# Mutations in a minibinder against a Sutterella Rrf2 family protein

The target was an Rrf2 family protein from Sutterella.

Target sequence: MSFLKIGTRSRYALRFMIELAEVERAARSDETRRRGYVKLRTVASSQDISWRYLEQIAPALAEAGMVETGRGPLGGYRLLRNPATLTVAEILAVVESDEAPMKCFDPEDDCSRRAGCAATFLWKGLSDVVDKYLQSVTLQDLLDGRVTVPKLIGARHDEPVPPDANASEIDEKA

Starting binder sequence: SEMEELLKEVAKELVDFYINLDEDDDADEAERKMEELLRRIIEYLRRKDPGFKGMSDEEIRDLIDPYFWKFLFEYYLGR

Predicted complex (target, then binder):
């Protein structure tokens, strides 16, 4: 699950957005919790995240129109977008702005030393699958525990992997 | 205007204080510290410019608010 490196910013951004969405949901159902805004220190405490790291992330999400600031210096943040229409891909795009997943997709990287077009094509294909998956998952899906597994696309069809091809001792660690 | 410049001045002070809050403070402690500073700032503004004397605390906080978020975002976004 980690052949693509999702950075700390991405993980913390998702936790932040999930927490805001949970608070918004809870506030609508609890008359005694009439606040829609969450302070970063509260998120940091509840999610076991560095408050200072959230301070680097939250402004970017606010500028992208995904969250809004509360009134006053202690106002905090609240979810602005509908979680049913906000994709994980959109959230990650805001916080992972400067790093290509593979160096061969960096326009500044002149790859005359790579294994040629075939290897580059493989990494592009992998990147496209990951992007398509992240575009298919909404914040609401995360809230409801409805994370979907992407369907395999391409020349291969849904046939089982031969039982002896990959001894799956790792799969027994569950 | 003189009022606008005072609002910018205090907003920058609030941002600096907020950024330097003790990491070990929980949300309630941080809130208490920020509320105390805001109270002092409002009193300062009323001493400095009669235009603030006719405003409620809430109205003055509303005037500070956009400058606070603007400067906080400039700090974290590198502008």
């Amino acid at each position: 699950m980690s052949f693509l490196k999702i950075g700390t910013r991405s993980r913390y951004a998702l936790r932040f957005m999930i927490e805001l969405a949970e608070v918004e949901r809870a506030a609508r159902s609890d008359e005694t919790r009439r606040r829609g805004y969450v302070k970063l220190r509260t998120v940091a405490s509840s999610q076991d995240i560095s408050w200072r790291y959230l301070e680097q992330i939250a402004p970017a999400l606010a500028e992208a129109g995904m969250v809004e600031t509360g009134r006053g210096p202690l106002g905090g943040y609240r979810l602005l977008r509908n979680p049913a229409t906000l994709t994980v891909a959109e959230i990650l795009a805001v916080v992972e702005s400067d790093e290509a997943p593979m160096k061969c997709f960096d326009p500044e990287d002149d790859c005359s030393r790579r294994a040629g077009c075939a290897a580059t094509f493989l990494w592009k294909g992998l990147s496209d699958v990951v992007d398509k998956y992240l575009q298919s998952v909404t914040l609401q899906d995360l809230l409801d525990g409805r994370v979907t597994v992407p369907k395999l696309i391409g020349a291969r069809h849904d046939e089982p992997v031969p039982p002896d091809a990959n001894a799956s001792e790792i799969d027994e660690k569950a | 205007s003189e009022m606008e410049e005072l609002l910018k001045e205090v907003a920058k002070e609030l941002v600096d204080f907020y950024i330097n809050l003790d990491e070990d403070d929980d949300a309630d402690e941080a809130e208490r510290k920020m509320e105390e500073l805001l109270r002092r700032i409002i009193e300062y503004l009323r001493r400095k410019d009669p235009g603030f004397k006719g405003m409620s605390d809430e109205e003055i906080r509303d005037l500070i608010d956009p400058y606070f978020w603007k400067f906080l975002f400039e700090y974290y976004l590198g502008r």

All structures and effects described here were predicted, and none was measured.

## Step 1: E35->R and F73->L

The E35->R, F73->L variant was predicted to lose much affinity relative to the starting design, which remained the template. Binder E35 in helix 2 had packed against target L74, and binder F73 in helix 3 against target P59, A62 and T69. The variant could not be placed reliably, and neither mutation could be singled out.

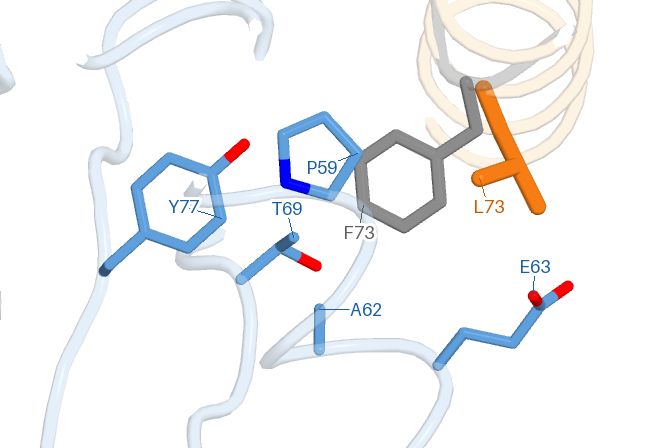
F73->L overlaid on the template's pose near target P59, A62 and T69, with the old side chain gray, the new one orange and target residues blue. In every panel, a dashed line is a polar contact in that particular model; a bond that most other predictions lack is treated as absent in the text.

## Step 2: L21->F

The loop mutation L21->F left predicted binding about as it was. The side chain exchanged packing against target R41 for target W51, while the backbone hydrogen bond to target R52 persisted. One contact may have offset the other, and the template was kept.

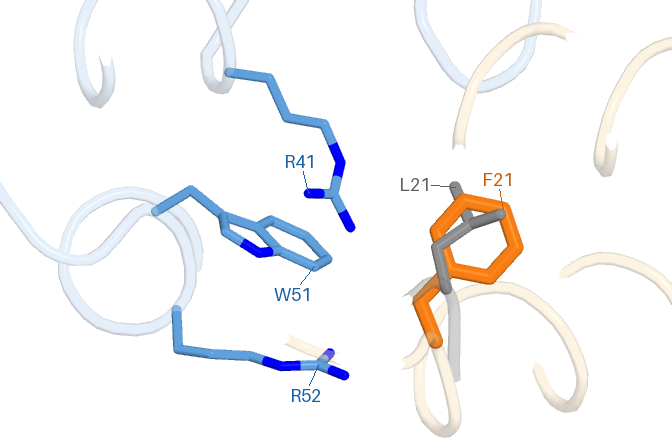
L21->F beside target R41, W51 and R52.

## Step 3: W69->F and F73->M

Within the binder, W69->F with F73->M sharply decreased predicted affinity, and no dependable pose emerged. Binder W69 had packed against target T69 and Y77 and hydrogen-bonded to the backbone of target G70 and G72. Phenylalanine is smaller and lacks the indole NH, a plausible cost, although replacing the neighboring ring of binder F73 may also have mattered.

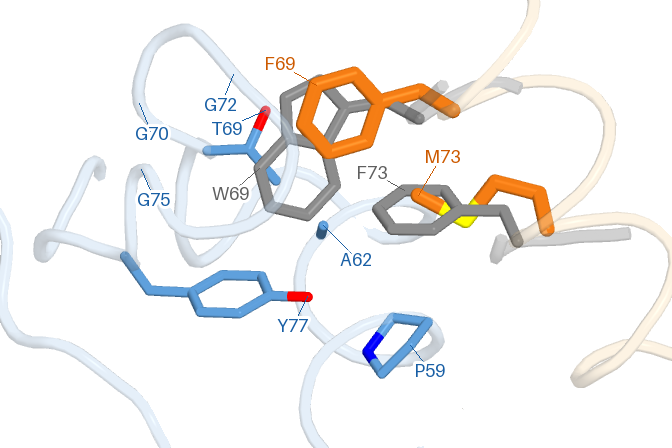
W69->F and F73->M with target P59, A62, T69, G70, G72 and Y77.

## Step 4: L38->P and Y76->F

L38->P with Y76->F left a far weaker predicted binder of uncertain placement. Binder L38 had rested on target P73, and binder Y76 on target E55, Q56 and P59. Proline lacks a backbone NH and may have disrupted helix 2, whereas phenylalanine removed only a hydroxyl.

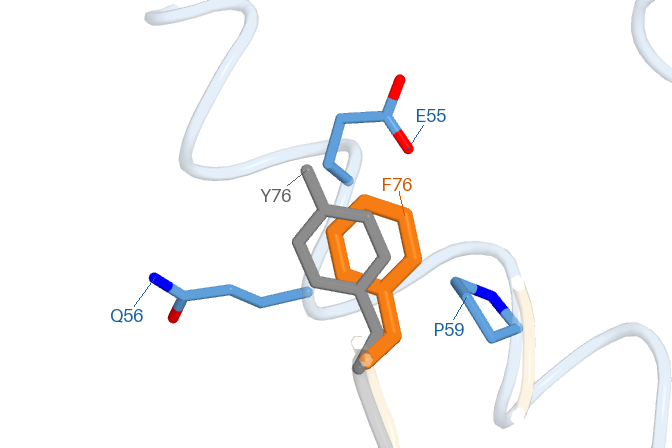
Y76->F overlaid on the template's pose near target E55, Q56 and P59.

## Step 5: L14->Q and E23->K

The L14->Q, E23->K variant roughly kept its predicted affinity and was not adopted. Binder Q14 only grazed target P73, where leucine had packed. Binder K23 gave up the glutamate's salt bridge to target R52 and made a backbone hydrogen bond to target W51, suggesting that this salt bridge was dispensable here.

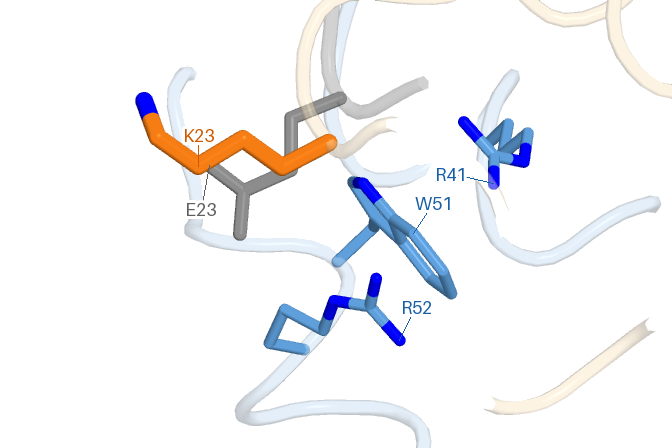
E23->K beside target R41, W51 and R52.

## Step 6: I19->R and D65->G

The helix mutations I19->R and D65->G strengthened predicted binding, and both entered the template. Binder R19 kept the backbone hydrogen bond to target R52. Binder G65 lost the aspartate's packing and hydrogen bond at target R71 and G72, but binder I64 gained packing on target P73, binder F68 reached target L74, and binder Y76 hydrogen-bonded to target E55. Removing a side chain may have let helix 3 settle against the target loop, though neither mutation was tested alone.

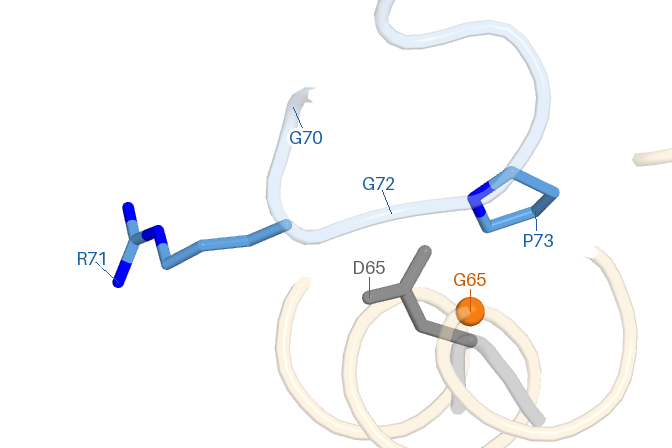
D65->G beside target G70, R71, G72 and P73.

## Step 7: D25->L and W69->S

Together, D25->L and W69->S greatly decreased computed affinity and left the pose unresolved. Binder D25 had made a backbone hydrogen bond to target R41, and binder W69 had covered target T69, G75, G76 and Y77. Serine was probably too small to replace tryptophan, consistent with step 3, but the loop mutation may have contributed.

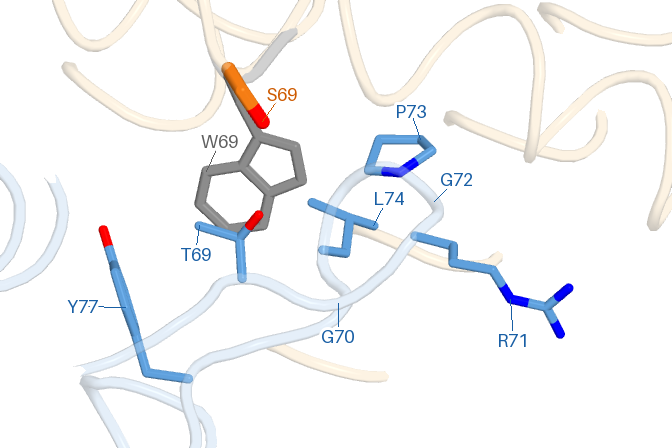
W69->S overlaid on the template's pose near target T69, G70, G72 and Y77.

## Step 8: D25->N and A30->M

D25->N with A30->M made the design a much weaker binder in the prediction, with no reliable pose. Both binder positions had met target R41, D25 through a backbone hydrogen bond and A30 by packing. Methionine may have crowded the arginine, or losing a nearby negative charge may have reduced attraction.

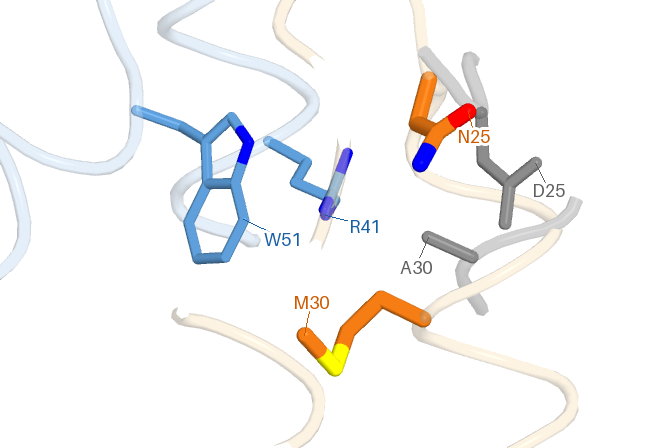
A30->M and D25->N overlaid on the template's pose near target R41 and W51.

## Step 9: F68->M

The F68->M variant lost much of its predicted affinity and could not be positioned with confidence. Binder F68 had packed against target P73 and L74. This single mutation isolated the position, and suggested that a flexible hydrophobic chain could not replace a flat aromatic ring against the proline.

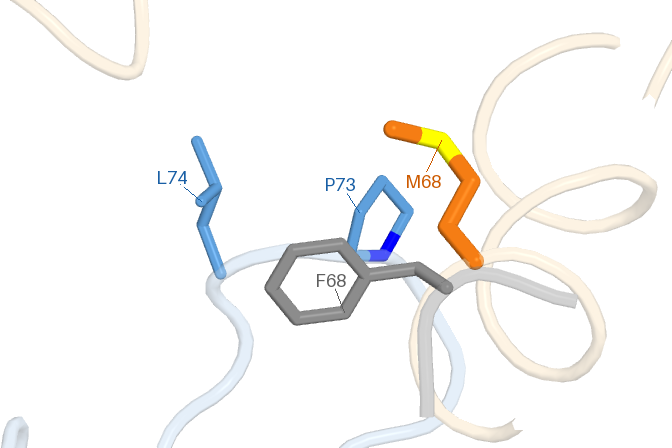
F68->M overlaid on the template's pose near target P73 and L74.

## Step 10: G65->A and F73->L

The helix 3 mutations G65->A and F73->L weakened predicted binding and left the pose in doubt. Binder G65 had skimmed target R71 to P73, while binder F73 had packed against target P59, A62, T69 and Y77. As in step 1, leucine may have filled that surface poorly, although the added methyl at binder position 65 could also have interfered.

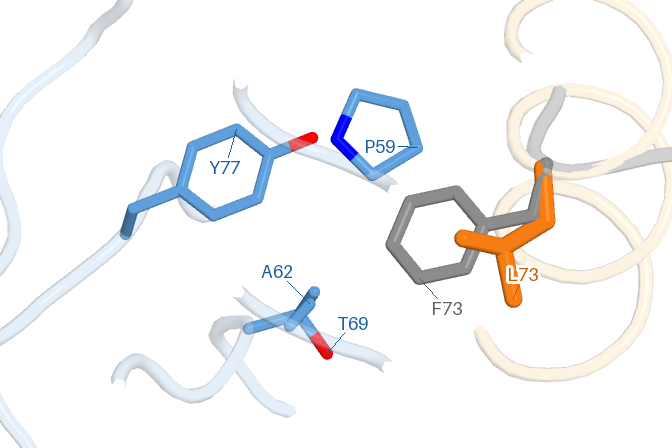
F73->L overlaid on the template's pose near target P59, A62, T69 and Y77.

## Step 11: E23->K and A27->I

Within the binder, E23->K with A27->I steeply decreased predicted affinity, and no trustworthy pose was found. Binder E23 had paired with target R52, and binder A27 had packed against target R41. Since E23->K was tolerated in step 5, crowding by the branched isoleucine seemed the likelier cause, though the backgrounds differed.

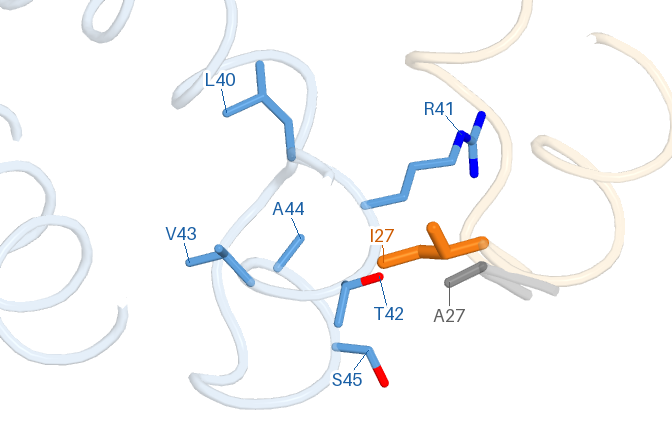
A27->I overlaid on the template's pose near target R41, T42 and S45.

## Step 12: L14->I and R19->Y

L14->I with R19->Y yielded a far weaker predicted binder whose placement was unclear. Binder L14 had packed against target P73, and binder R19 had made a backbone hydrogen bond to target R52. Both positions had accepted other residues earlier, so these contacts did not explain the loss.

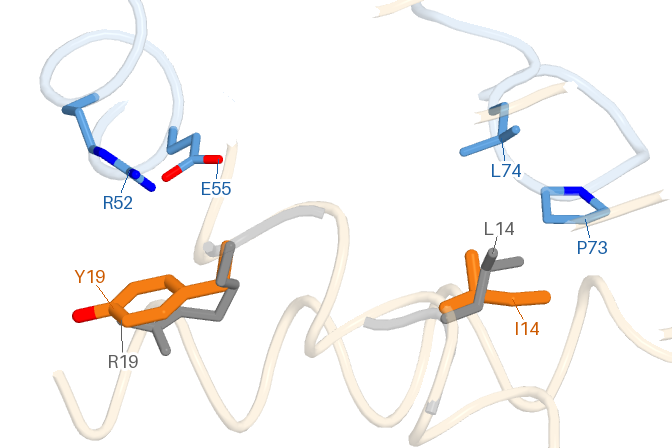
R19->Y and L14->I overlaid on the template's pose near target R52, E55, P73 and L74.

## Step 13: L72->K

The L72->K variant gained greatly in predicted affinity and became the template. Binder L72 had made no lasting target contact, whereas K72 lightly touched target E55 and Y77. Target L74 gained packing from binder E35 and L38 and lost it from binder F68. A positive charge near target E55 plausibly helped, although such light contact did not fully explain so large a gain.

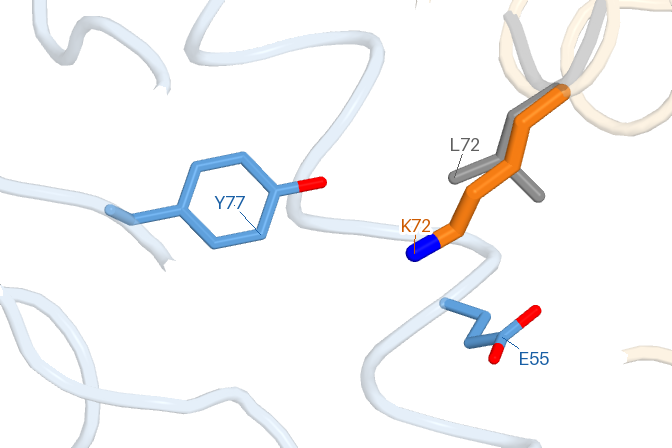
L72->K beside target E55 and Y77.

## Step 14: A27->S

The helix 2 mutation A27->S left predicted binding essentially unchanged and was not retained. Binder A27 had packed against target R41 and T42; serine kept the former contact and hydrogen-bonded to the latter. Alongside step 11, this suggested that small size mattered more here than polarity.

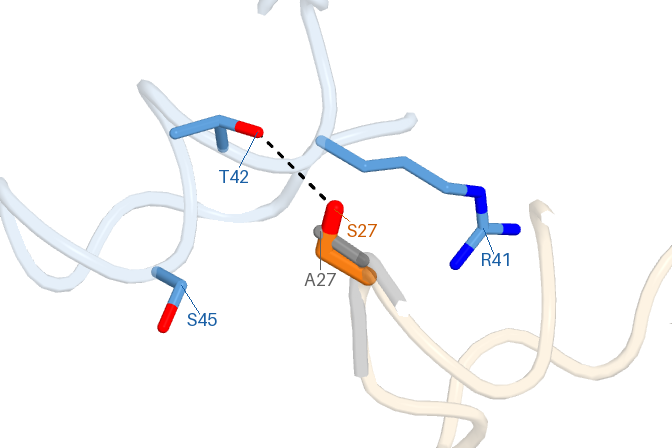
A27->S beside target R41, T42 and S45.

## Step 15: D22->N

Within the binder, D22->N did not appreciably alter computed affinity, and the template stood. Binder D22 had only brushed target R41 and W51, and N22 was similarly marginal at target R52. Nearby contacts rearranged, but the charge itself appeared to contribute little.

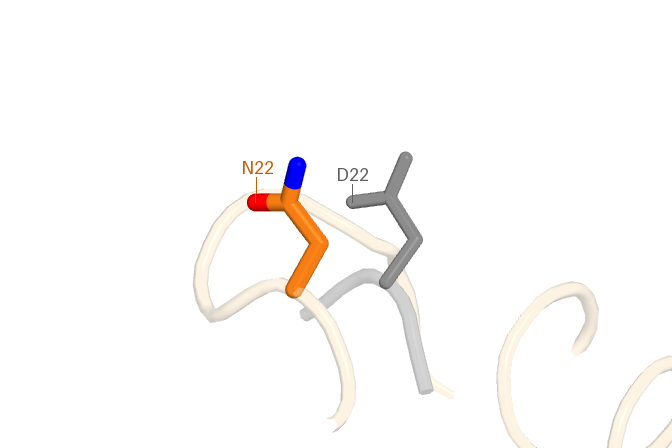
D22->N, with no target residue close enough to be drawn.

## Step 16: E35->L and Y76->F

E35->L with Y76->F produced a stronger predicted binder, and both joined the template. Binder position 35 still packed against target L74 and position 76 against target E55, which binder K72 now also packed against. Leucine plausibly suited its nonpolar partner better than glutamate had, but credit could not be divided. The acceptance of F76 pointed to proline as the likely problem in step 4.

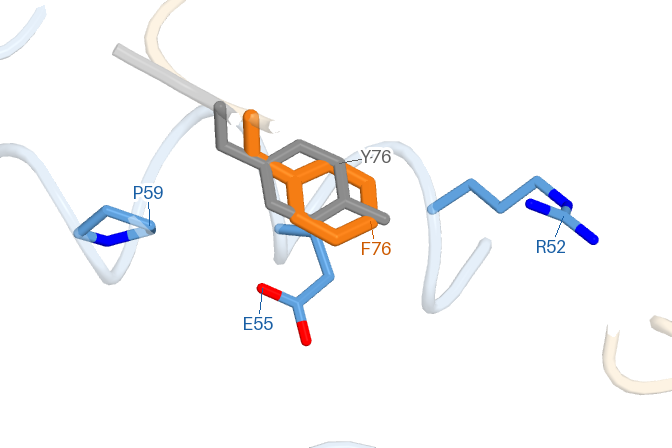
Y76->F beside target R52, E55 and P59.

## Step 17: L35->A and R61->S

The L35->A, R61->S variant was predicted to keep about the same affinity and was set aside. Binder A35 scarcely reached target L74, which also lost packing from binder M34, and binder L77 no longer packed against target A60. Binder position 61 stayed at the fringe of target G72 and P73.

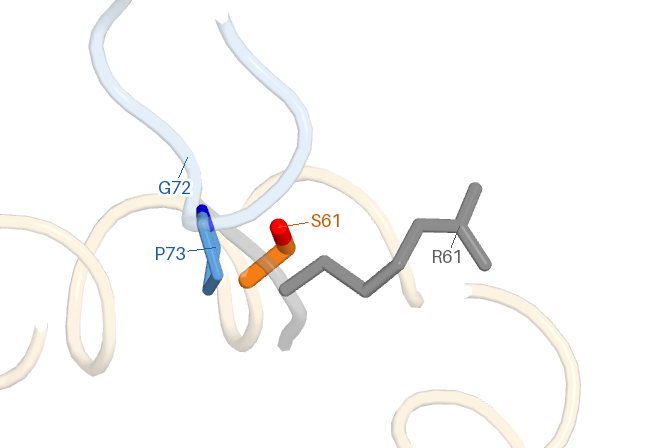
R61->S beside target G72 and P73.

## Step 18: K12->R and L35->A

K12->R with L35->A left an about equally good predicted binder, so the template was unchanged. Neither residue at binder position 12 made a persistent target contact, and A35 again loosened packing around target L74. Any benefit from E35->L may therefore have come from removing the glutamate more than from leucine's bulk.

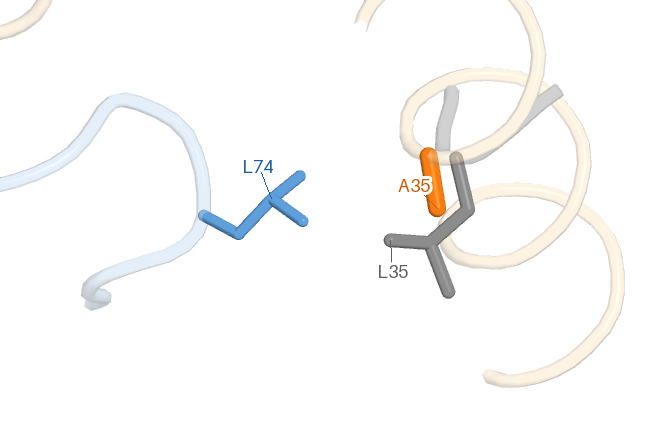
L35->A beside target L74.

## Final design and interface preferences

The best design came from step 16 and carried I19->R, E35->L, D65->G, L72->K and Y76->F. It was predicted to bind far better than the start, with a confidently modelled interface.

Final binder sequence: SEMEELLKEVAKELVDFYRNLDEDDDADEAERKMLELLRRIIEYLRRKDPGFKGMSDEEIRDLIGPYFWKFKFEYFLGR

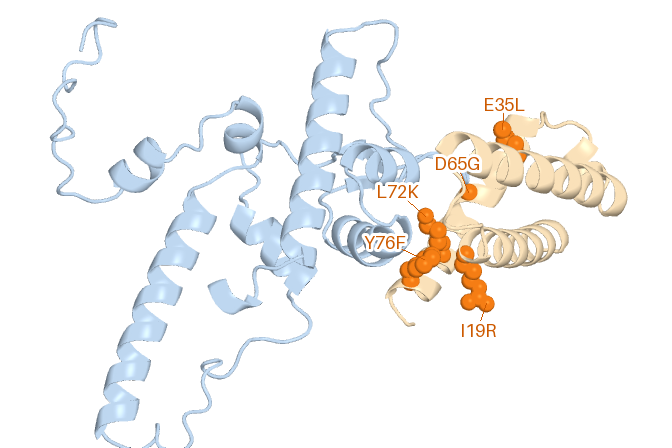
The final complex, with the target pale blue, the binder pale orange and side chains that differ from the start as orange spheres.

The predictions favored an aromatic face on binder helix 3: F68 against target P73, W69 against target T69, G76 and Y77 with hydrogen bonding to the target loop backbone, and F73 against target P59, A62, T69 and Y77. Every variant replacing one of these rings fared worse, although only F68 was tested alone. Nonpolar binder residues L14, M34, L35, L38 and I64 surrounded target P73 and L74, with alanine also tolerated at position 35.

They also favored lysine at binder position 72, which in the final model formed a salt bridge with target E55, flanked by binder Y18 and F76. Binder E31, D62 and R79 paired with target K39, R71 and E63, respectively, but were never varied. Small residues appeared preferable at binder positions 27 and 30, beside target R41, and at binder position 65, beside the target loop. On the evidence of paired mutations, the predictions argued against bulk at those sites and against proline within helix 2.